The target is a Rap1a immunity protein domain-containing protein from Pseudoduganella plicata, possibly a single domain of it. The site is a largely nonpolar helical face with adjoining loops, and the binder is a 123-residue nanobody. A structure prediction model supplies every structure and binding outcome here; none is measured.

Target: MTGQRLIHDMKADPRTGHNAVQRERAMGYLDGVMDAGAGTIWCPGRKDIPHELNYEVTDDIALLGPEKLKGNAAQLVLAALAAHYPCKPSRGKQ

Starting nanobody: QVQLQESGGGLVQAGGSLRVSCAASGRTSDTLFTAWFRQAPGKEREFLAAMVLGVLTSYGDSVRGRFTISRDYAKNSVDLQLDGLRPEDTAVYYCAASSRVISALSASAYQYWGQGTQVTVSS

Predicted starting complex, target first:
């Protein structure tokens, strides 16, 4: 799906049944994309990760211009996560 | 294909400031990551800062608070402002970019590299 579709579905008024279904599907999409990149593209921190990480990522993507929002939502999500939660170089063997 | 050209390097006295710029050409609309690295002789390339999606920033621990990454929309460049320079900051400063999703701190993950600009800080 596009970044624009993801933002629309996540931010739609949940008081209608149609919007609630669209939002649940968008949340499942986000969860899947985040899991696929965890530990390689982005690294979940310990206690500093927000409880509602999917909303933090959606807010970042909502800042993008219309040309970027036409892009692949999975790439946008993972790029945002990589910026906020970078995987640090290994230091355990030093 | 993306081509990167650094500029703005030079000789500066300790405590001084310098601004290095990374101009991109080619298929730049697909770029997701633009980053600055540096390499001193005999050392590995060190991550300094990244501009992600044109709006998000990430900083290496050693330079947080001294260096500032920004986008210059008029020049279509990603710039790094180097403040409080010390002789230890002497290095070749490299711009890198990726059109793929990568681990942002990993130099080996970046697809495109400039030739570098020398920054020399005298005592």
């Amino acid at each position: 799906m596009t970044g624009q579709r993801l933002i629309h579905d996540m931010k739609a008024d949940p008081r209608t049944g149609h919007n609630a279904v669209q939002r649940e599907r968008a949340m499942g999409y986000l969860d899947g994309v985040m899991d696929a990149g965890a530990g390689t593209i982005w690294c979940p921190g310990r206690k500093d990760i927000p409880h509602e990480l999917n909303y933090e990522v959606t807010d970042d993507i909502a800042l993008l211009g219309p040309e970027k929002l036409k892009g692949n939502a999975a790439q946008l999500v993972l790029a945002a996560l990589a910026a906020h939660y970078p995987c640090k170089p290994s230091r355990g063997k030093q | 294909q993306v081509q990167l050209q650094e500029s703005g390097g030079g000789l500066v006295q300790a405590g001084g400031s310098l601004r290095v710029s990374c101009a991109a050409s080619g298929r730049t609309s697909d770029t997701l990551f633009t980053a600055w690295f540096r390499q001193a002789p005999g050392k590995e390339r060190e991550f300094l800062a990244a501009m992600v999606l044109g709006v998000l920033t990430s900083y290496g621990d050693s330079v947080r608070g001294r260096f500032t990454i920004s986008r210059d929309y008029a020049k279509n460049s990603v710039d790094l402002q180097l403040d409080g320079l010390r002789p230890e900051d002497t290095a070749v400063y490299y711009c890198a970019a990726s059109s793929r999703v990568i681990s942002a701190l990993s130099a080996s993950a970046y697809q495109y590299w400039g030739q570098g600009t020398q920054v020399t800080v005298s005592s």

Numbering is sequential along each chain and follows no antibody scheme. The nanobody's CDR1 and CDR2 loops cover target Ala79, Ala80, Ala82 and Ala83, while CDR3 reaches from target Ile41 to Pro89. Each variant modifies the incumbent, the best design so far, and all replacements are in the nanobody.

## Variant 1

Ser106Ile/Ser108Glu replaces two CDR3 serines without steady target contacts. The pair is predicted to stabilize the complex and becomes the incumbent. Ile106 packs against target Pro89, a plausible nonpolar gain, while Glu108 finds no steady partner. Nanobody Asp61 also gains a salt bridge to target Lys88, and the nanobody's Thr31 backbone hydrogen-bonds to target Lys68.

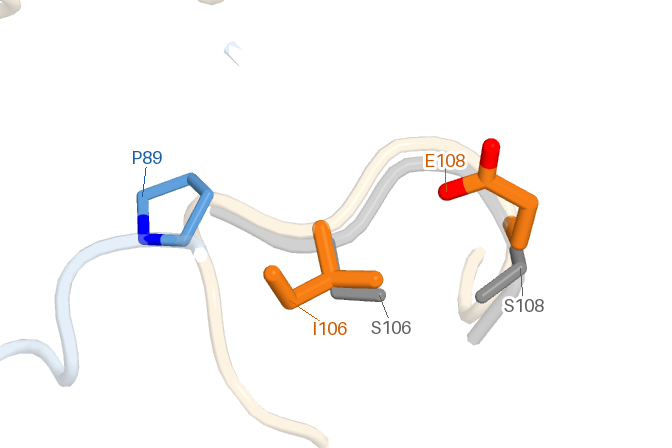
Ser106Ile/Ser108Glu near target Pro89, with old side chains gray, new ones orange and target residues blue. Only one of the repeated predictions is pictured each time, with dashes for its possible hydrogen bonds; the discussion ignores those that don't recur across predictions.

## Variant 2

Ser103Tyr/Leu105Ala alters CDR3, where the serine grazes target Thr40, Ile41 and Cys87 and the leucine lies against Pro86, Lys88 and Pro89. Computed binding goes down sharply, and no reliable pose emerges. Tyrosine may crowd its site while alanine gives up nonpolar surface, but the effects cannot be separated.

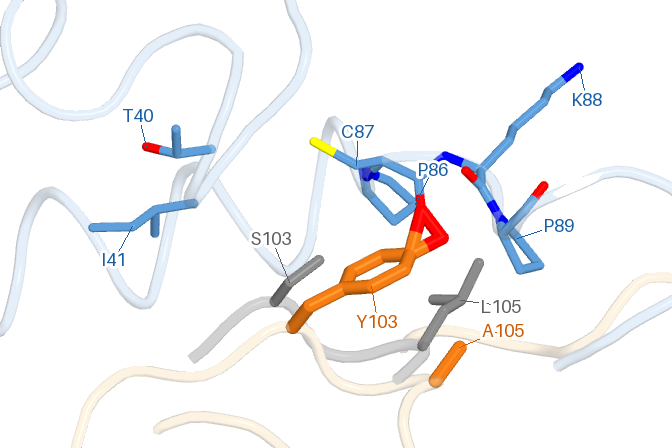
Ser103Tyr/Leu105Ala near target Thr40, Ile41, Pro86 and Pro89.

## Variant 3

Ser103Pro/Ala107Gly changes the same lightly touching serine and a CDR3 alanine with no steady contact. This variant is predicted to bind better and takes over as incumbent. Pro103 rests on target Ile41, while Gly107 stays clear. Proline may both add nonpolar contact and stiffen the loop, though glycine could also contribute.

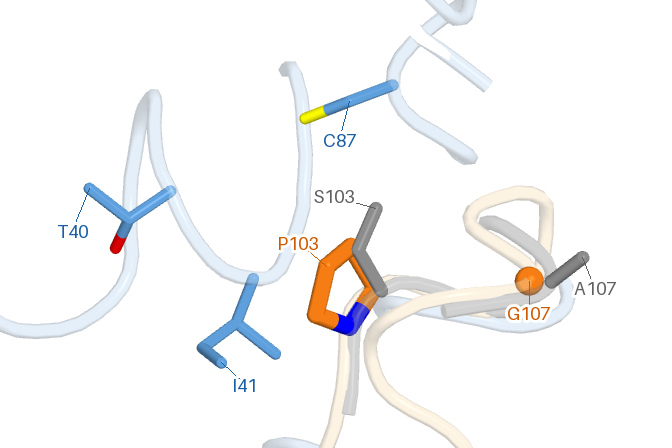
Ser103Pro/Ala107Gly with target Thr40, Ile41 and Cys87.

## Variant 4

Ser58Lys/Ile102Phe/Leu105Trp/Glu108Asp spans CDR2 and CDR3. Ser58 meets target Ala83, Ile102 brushes Ile41 and Ala82, Leu105 covers Pro86 and Pro89, and Glu108 skims Gln94. The set is predicted to destabilize the complex severely, leaving its arrangement uncertain. Three larger side chains may be more than this surface accommodates.

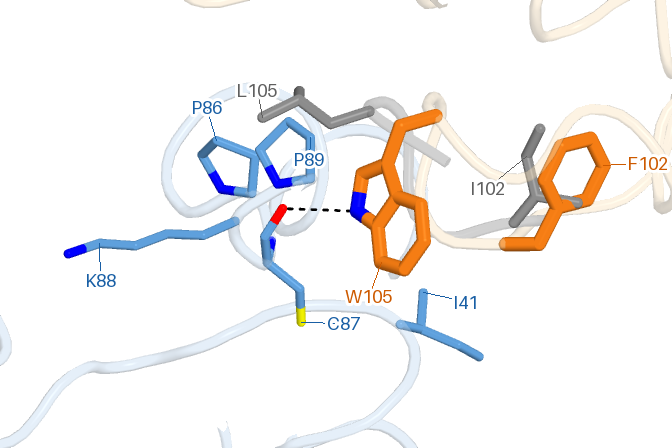
Leu105Trp and Ile102Phe near target Ile41, Pro86 and Pro89.

## Variant 5

Val101Ala/Ile106Val shortens two CDR3 residues, the first against target Ile41, Gln75 and Leu78, the second against Pro89. Computed binding is essentially unchanged, so the incumbent stays. Ala101 loses Ile41 but adds a backbone hydrogen bond with Gln75, and Val106 only grazes Pro89. Nanobody Leu32 now meets target Gln75 and Ala79, perhaps offsetting the losses.

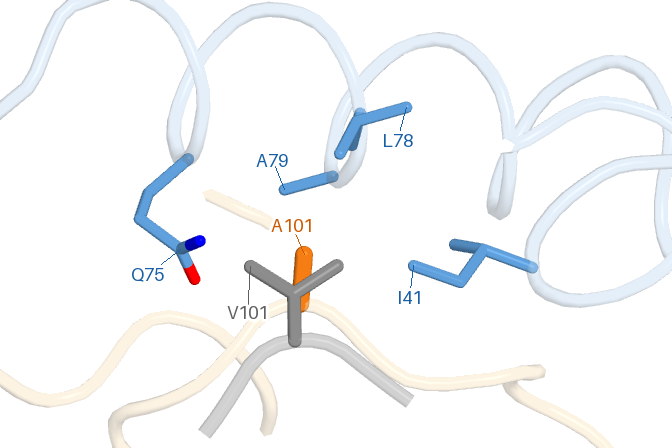
Val101Ala with target Ile41, Gln75, Leu78 and Ala79.

## Variant 6

Ala104Val/Leu105Gly changes an alanine just touching target Ala82 and the leucine over Pro86 and Pro89. The variant is predicted to bind about as well as the incumbent and is not kept. Gly105 retains only faint contacts, but Val104 packs against target Ala82 and Pro86, apparently taking over part of the leucine's job.

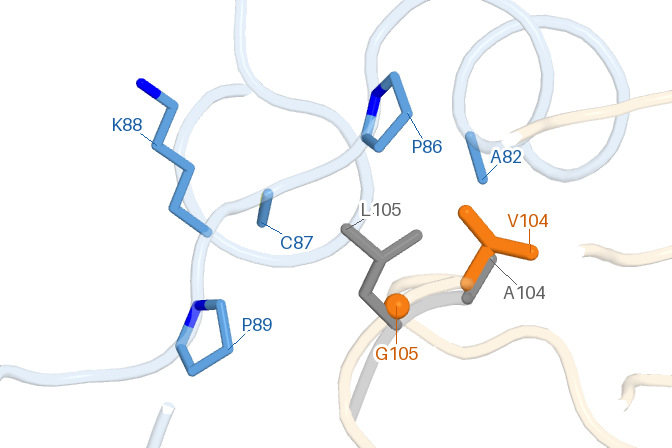
Ala104Val/Leu105Gly near target Ala82, Pro86 and Pro89.

## Variant 7

Leu105Gly/Ile106Leu replaces both residues that cover target Pro89, the first also contacting Pro86. Computed binding goes down steeply. Gly105 merely brushes the prolines, Leu106 has no steady contact, and nanobody Val101 loses target Ile41. With no valine at 104 to compensate, the target's proline-bearing loop probably has too little cover.

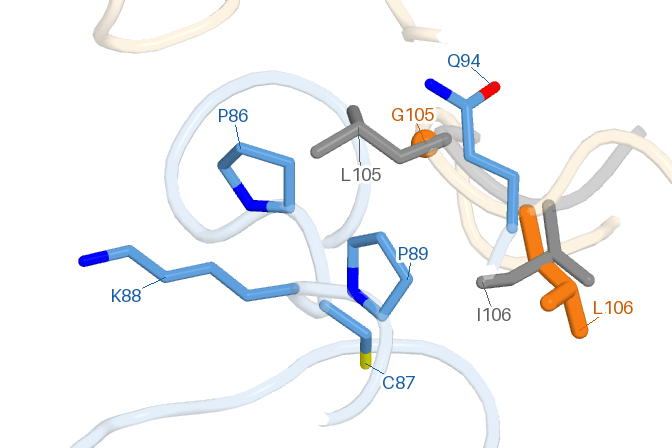
Leu105Gly/Ile106Leu beside target Pro86, Cys87, Lys88 and Pro89.

## Variant 8

Leu56Arg/Ile106Arg replaces a CDR2 leucine lying on target Asp60, Ala80, Ala83 and His84, along with the isoleucine on Pro89. The result is predicted to bind much worse. Arg56 forms a salt bridge with Asp60 and a hydrogen bond to His84 but leaves Ala80, and Arg106 loses Pro89. Polar bonds, which compete with water, seemingly fail to repay the lost packing.

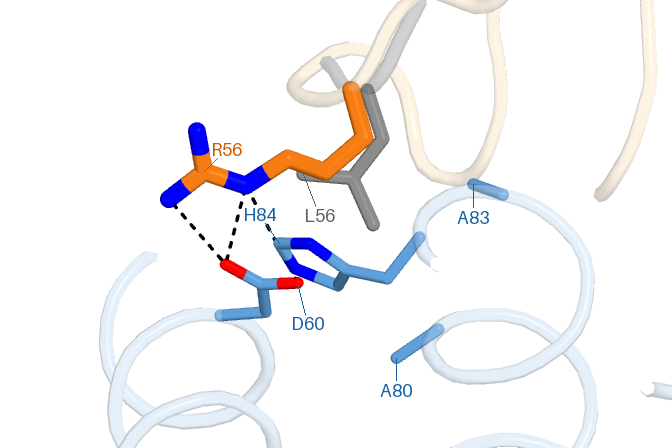
Leu56Arg with target Asp60, Ala80, Ala83 and His84.

## Variant 9

Val55Asp/Ile102Leu alters two light contacts: CDR2's valine with target Leu64, and CDR3's isoleucine with Ile41 and Ala82. Together they are predicted to destabilize the complex strongly. Asp55 has no steady partner, and Leu102 brushes only Ile41. Such small contact changes do not explain the drop; loop shape or the added charge may matter.

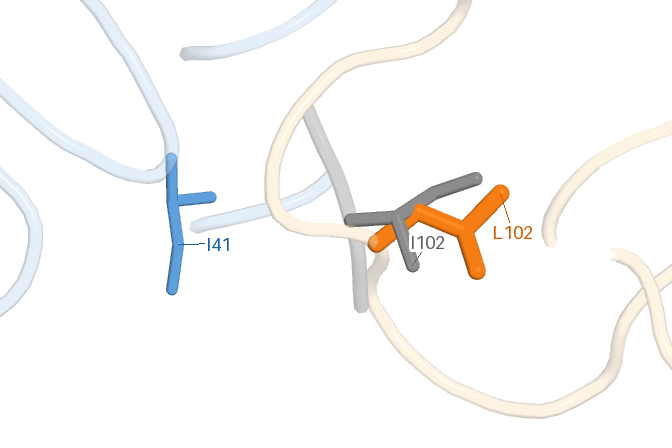
Ile102Leu beside target Ile41.

## Variant 10

Phe33Met/Ser58Leu/Leu105Ser/Ile106Val touches all three CDRs. Phe33 sits on target Ala79 and Ala82, Ser58 on Ala83, and Leu105 and Ile106 on the Pro86 to Pro89 stretch. Computed binding goes down a long way, without a trustworthy pose. Weakening the helix and loop contacts together is a plausible cause.

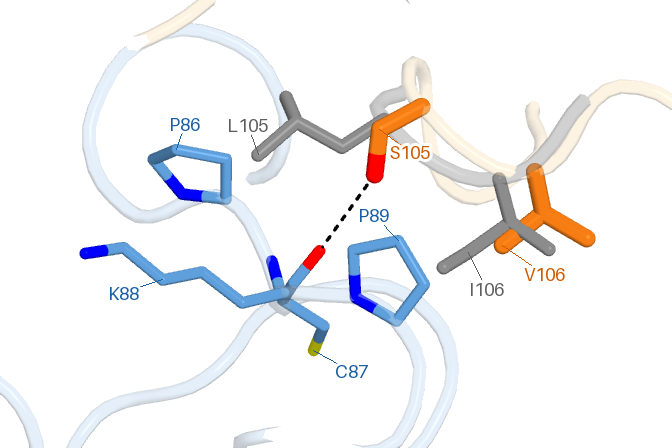
Leu105Ser and Ile106Val near target Pro86, Cys87, Lys88 and Pro89.

## Variant 11

Phe33Gly/Pro103Ile replaces the ring over target Ala79 and Ala82 and the proline on Ile41. The variant is predicted to bind far worse, and its placement is unresolved. Glycine presumably leaves a gap over the helix, while losing proline may loosen CDR3.

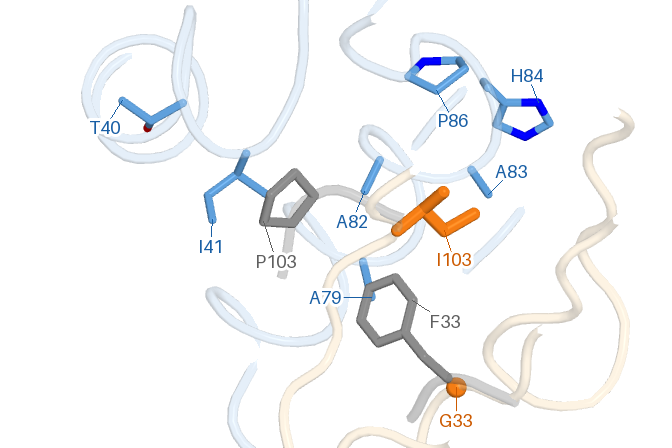
Phe33Gly/Pro103Ile laid onto the incumbent's pose, near target Ile41, Ala79 and Ala82.

## Variant 12

Arg100Asp/Ala104Val/Leu105Gly/Ile106Val lies within CDR3. Arg100 has no steady contact, Ala104 skims target Ala82, Leu105 covers Pro86 and Pro89, and Ile106 meets Pro89. Computed binding holds roughly level, and the incumbent remains. Asp100 and Val106 lack steady contacts, and Gly105 grazes Pro89. Val104 again reaches Ala82 and Pro86, supporting the idea that it can substitute for Leu105.

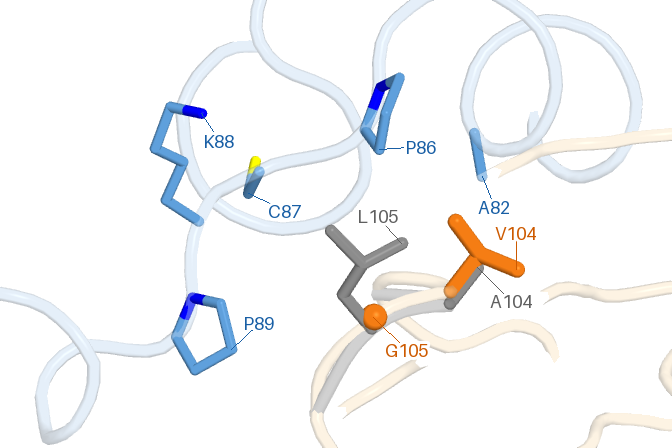
Ala104Val and Leu105Gly with target Ala82, Pro86 and Pro89.

## Variant 13

Leu53Glu/Ser58Asn changes CDR2, where the leucine contacts target Leu64, Ala79 and Ala80 and the serine contacts Ala83. The pair is predicted to destabilize the complex greatly. Glu53 keeps Leu64 and forms a salt bridge with target Lys68, but abandons both alanines. Asn58 hydrogen-bonds to the Ala83 backbone. Again, polar gains appear to be poor payment for nonpolar packing.

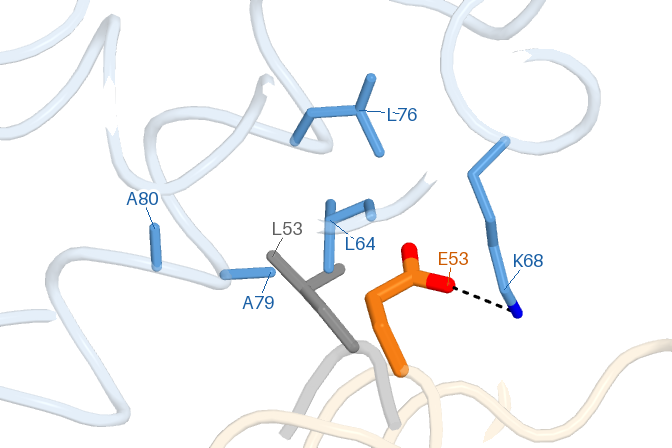
Leu53Glu among target Leu64, Lys68, Ala79 and Ala80.

## Variant 14

In Val52Arg/Gly54Thr/Pro103Val/Glu108His, the original valine rests on target Ala79 and Ala83, the glycine has no steady contact, the proline meets Ile41, and the glutamate brushes Gln94. Computed binding goes down heavily, with no dependable pose. A long, charged arginine seems ill suited to closely packed alanines, though any of the four could contribute.

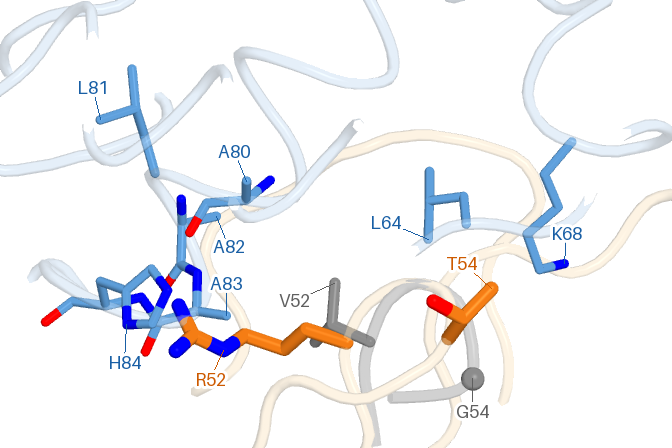
Val52Arg and Gly54Thr laid onto the incumbent's pose, near target Leu64, Ala80 and Ala83.

## Variant 15

Thr31Val/Phe33Val/Thr57Lys/Val101Leu replaces threonines grazing target Lys68 and Ala83, the phenylalanine on Ala79 and Ala82, and the valine on Ile41, Gln75 and Leu78. This design is predicted to bind much worse and cannot be placed with confidence. Shrinking residue 33 while enlarging 101 may spoil the fit against the helix.

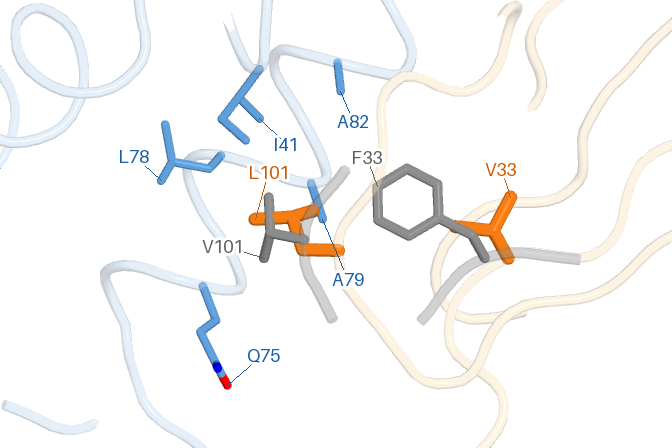
Phe33Val and Val101Leu near target Ile41, Gln75, Leu78, Ala79 and Ala82.

## Variant 16

Phe33Leu/Thr57Glu/Ile106Pro/Glu108Gln changes the residues packed on target Ala79, Ala82 and Pro89, plus two that skim Ala83 and Gln94. The combination is predicted to destabilize the complex markedly. The pose shifts: Leu33 loses steady contact, Pro106 only brushes target Cys87 and Pro89, and nanobody Val101 leaves target Ile41. New backbone hydrogen bonds to target Thr40 and Gln75 apparently cannot compensate.

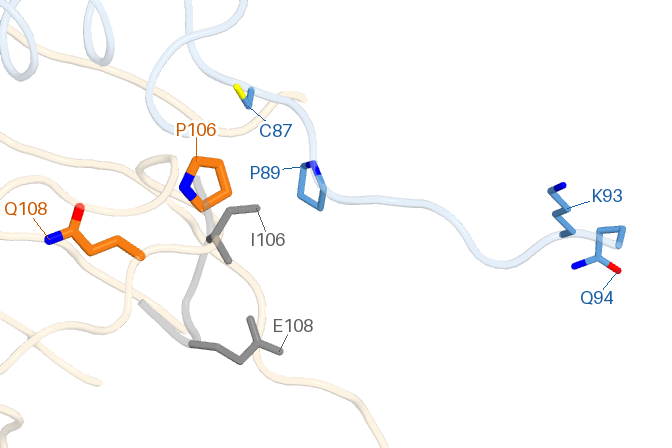
Ile106Pro and Glu108Gln near target Cys87, Pro89, Lys93 and Gln94.

## Variant 17

Phe33Leu/Ile102Leu replaces the ring on target Ala79 and Ala82 and the isoleucine grazing Ile41 and Ala82. Computed binding goes down sharply. Leu33 again misses the target, and the salt bridge from nanobody Asp61 to target Lys88 disappears. Leucine probably lacks the ring's reach, but Ile102Leu also appears in variant 9 and may share responsibility.

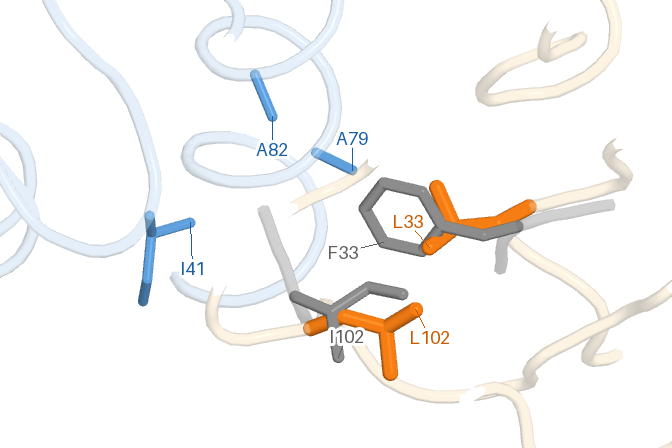
Phe33Leu/Ile102Leu with target Ile41, Ala79 and Ala82.

## Variant 18

Ser29Arg/Leu105Gln/Glu108Pro/Ala109Asp changes the leucine on target Pro86 and Pro89, the glutamate skimming Gln94, and two residues without steady contacts, in CDR1 and CDR3. The variant is predicted to bind better and becomes the incumbent. Gln105 keeps Pro86, Pro108 packs against target Lys93 and Gln94, and Arg29 and Asp109 remain unengaged. In the nanobody framework, Glu44 hydrogen-bonds to the target's Gly92 backbone and Arg45 meets Gln94. Engaging the target's tail may explain the gain, although no replacement is isolated.

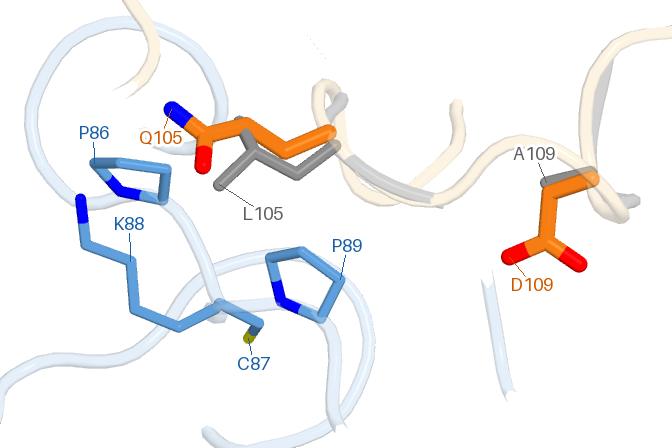
Leu105Gln and Ala109Asp near target Pro86, Cys87, Lys88 and Pro89.

## Variant 19

Leu56Ile/Pro103Ser alters the leucine on target Asp60, Ala80 and Ala83 and the proline on Ile41. Computed binding goes down, and the incumbent stays. Ile56 preserves its contacts and adds target His84, whereas Ser103 only brushes Thr40, Ile41 and Cys87. Losing proline is the likelier cause, consistent with variant 3.

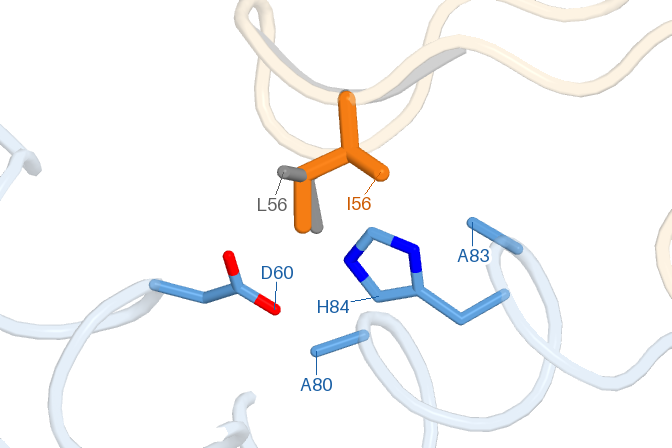
Leu56Ile with target Asp60, Ala80, Ala83 and His84.

## The resulting design

Variant 18 is the overall best, carrying Ser29Arg/Ser103Pro/Leu105Gln/Ser106Ile/Ala107Gly/Ser108Pro/Ala109Asp relative to the start. It is predicted to bind far better than the starting nanobody, with a confidently modelled interface.

Final nanobody: QVQLQESGGGLVQAGGSLRVSCAASGRTRDTLFTAWFRQAPGKEREFLAAMVLGVLTSYGDSVRGRFTISRDYAKNSVDLQLDGLRPEDTAVYYCAASSRVIPAQIGPDYQYWGQGTQVTVSS

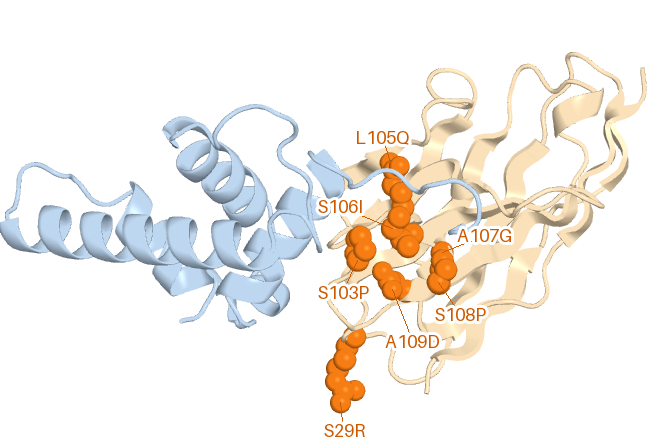
The whole final complex, with the target pale blue, the nanobody pale orange and side chains differing from the start as orange spheres.

## What the target wants

The predictions favor nonpolar cover for the target's alanine-rich helix, supplied by nanobody Phe33, Val52, Leu53 and Leu56. Small alanine side chains leave a shallow surface that seems to suit an aromatic ring at 33 and aliphatic neighbors. Every variant replacing Phe33 is predicted to bind far worse, though none changes it alone.

In CDR3, they favor a small nonpolar residue at 101 against target Gln75 and Leu78, proline at 103 against Ile41, and isoleucine at 106 against Pro89. Target Pro86 appears to need a partner, whether leucine or glutamine at 105 or valine at 104. The best design extends this surface with Pro108 and framework contacts to the target's tail, and retains the salt bridge from nanobody Asp61 to target Lys88.

The predictions argue against charges at nanobody positions 52, 53 and 56, even where salt bridges form, against large aromatics at 102, 103 and 105, and against uncovering both target prolines together. Because replacements always come in groups, these preferences remain inferences about individual positions.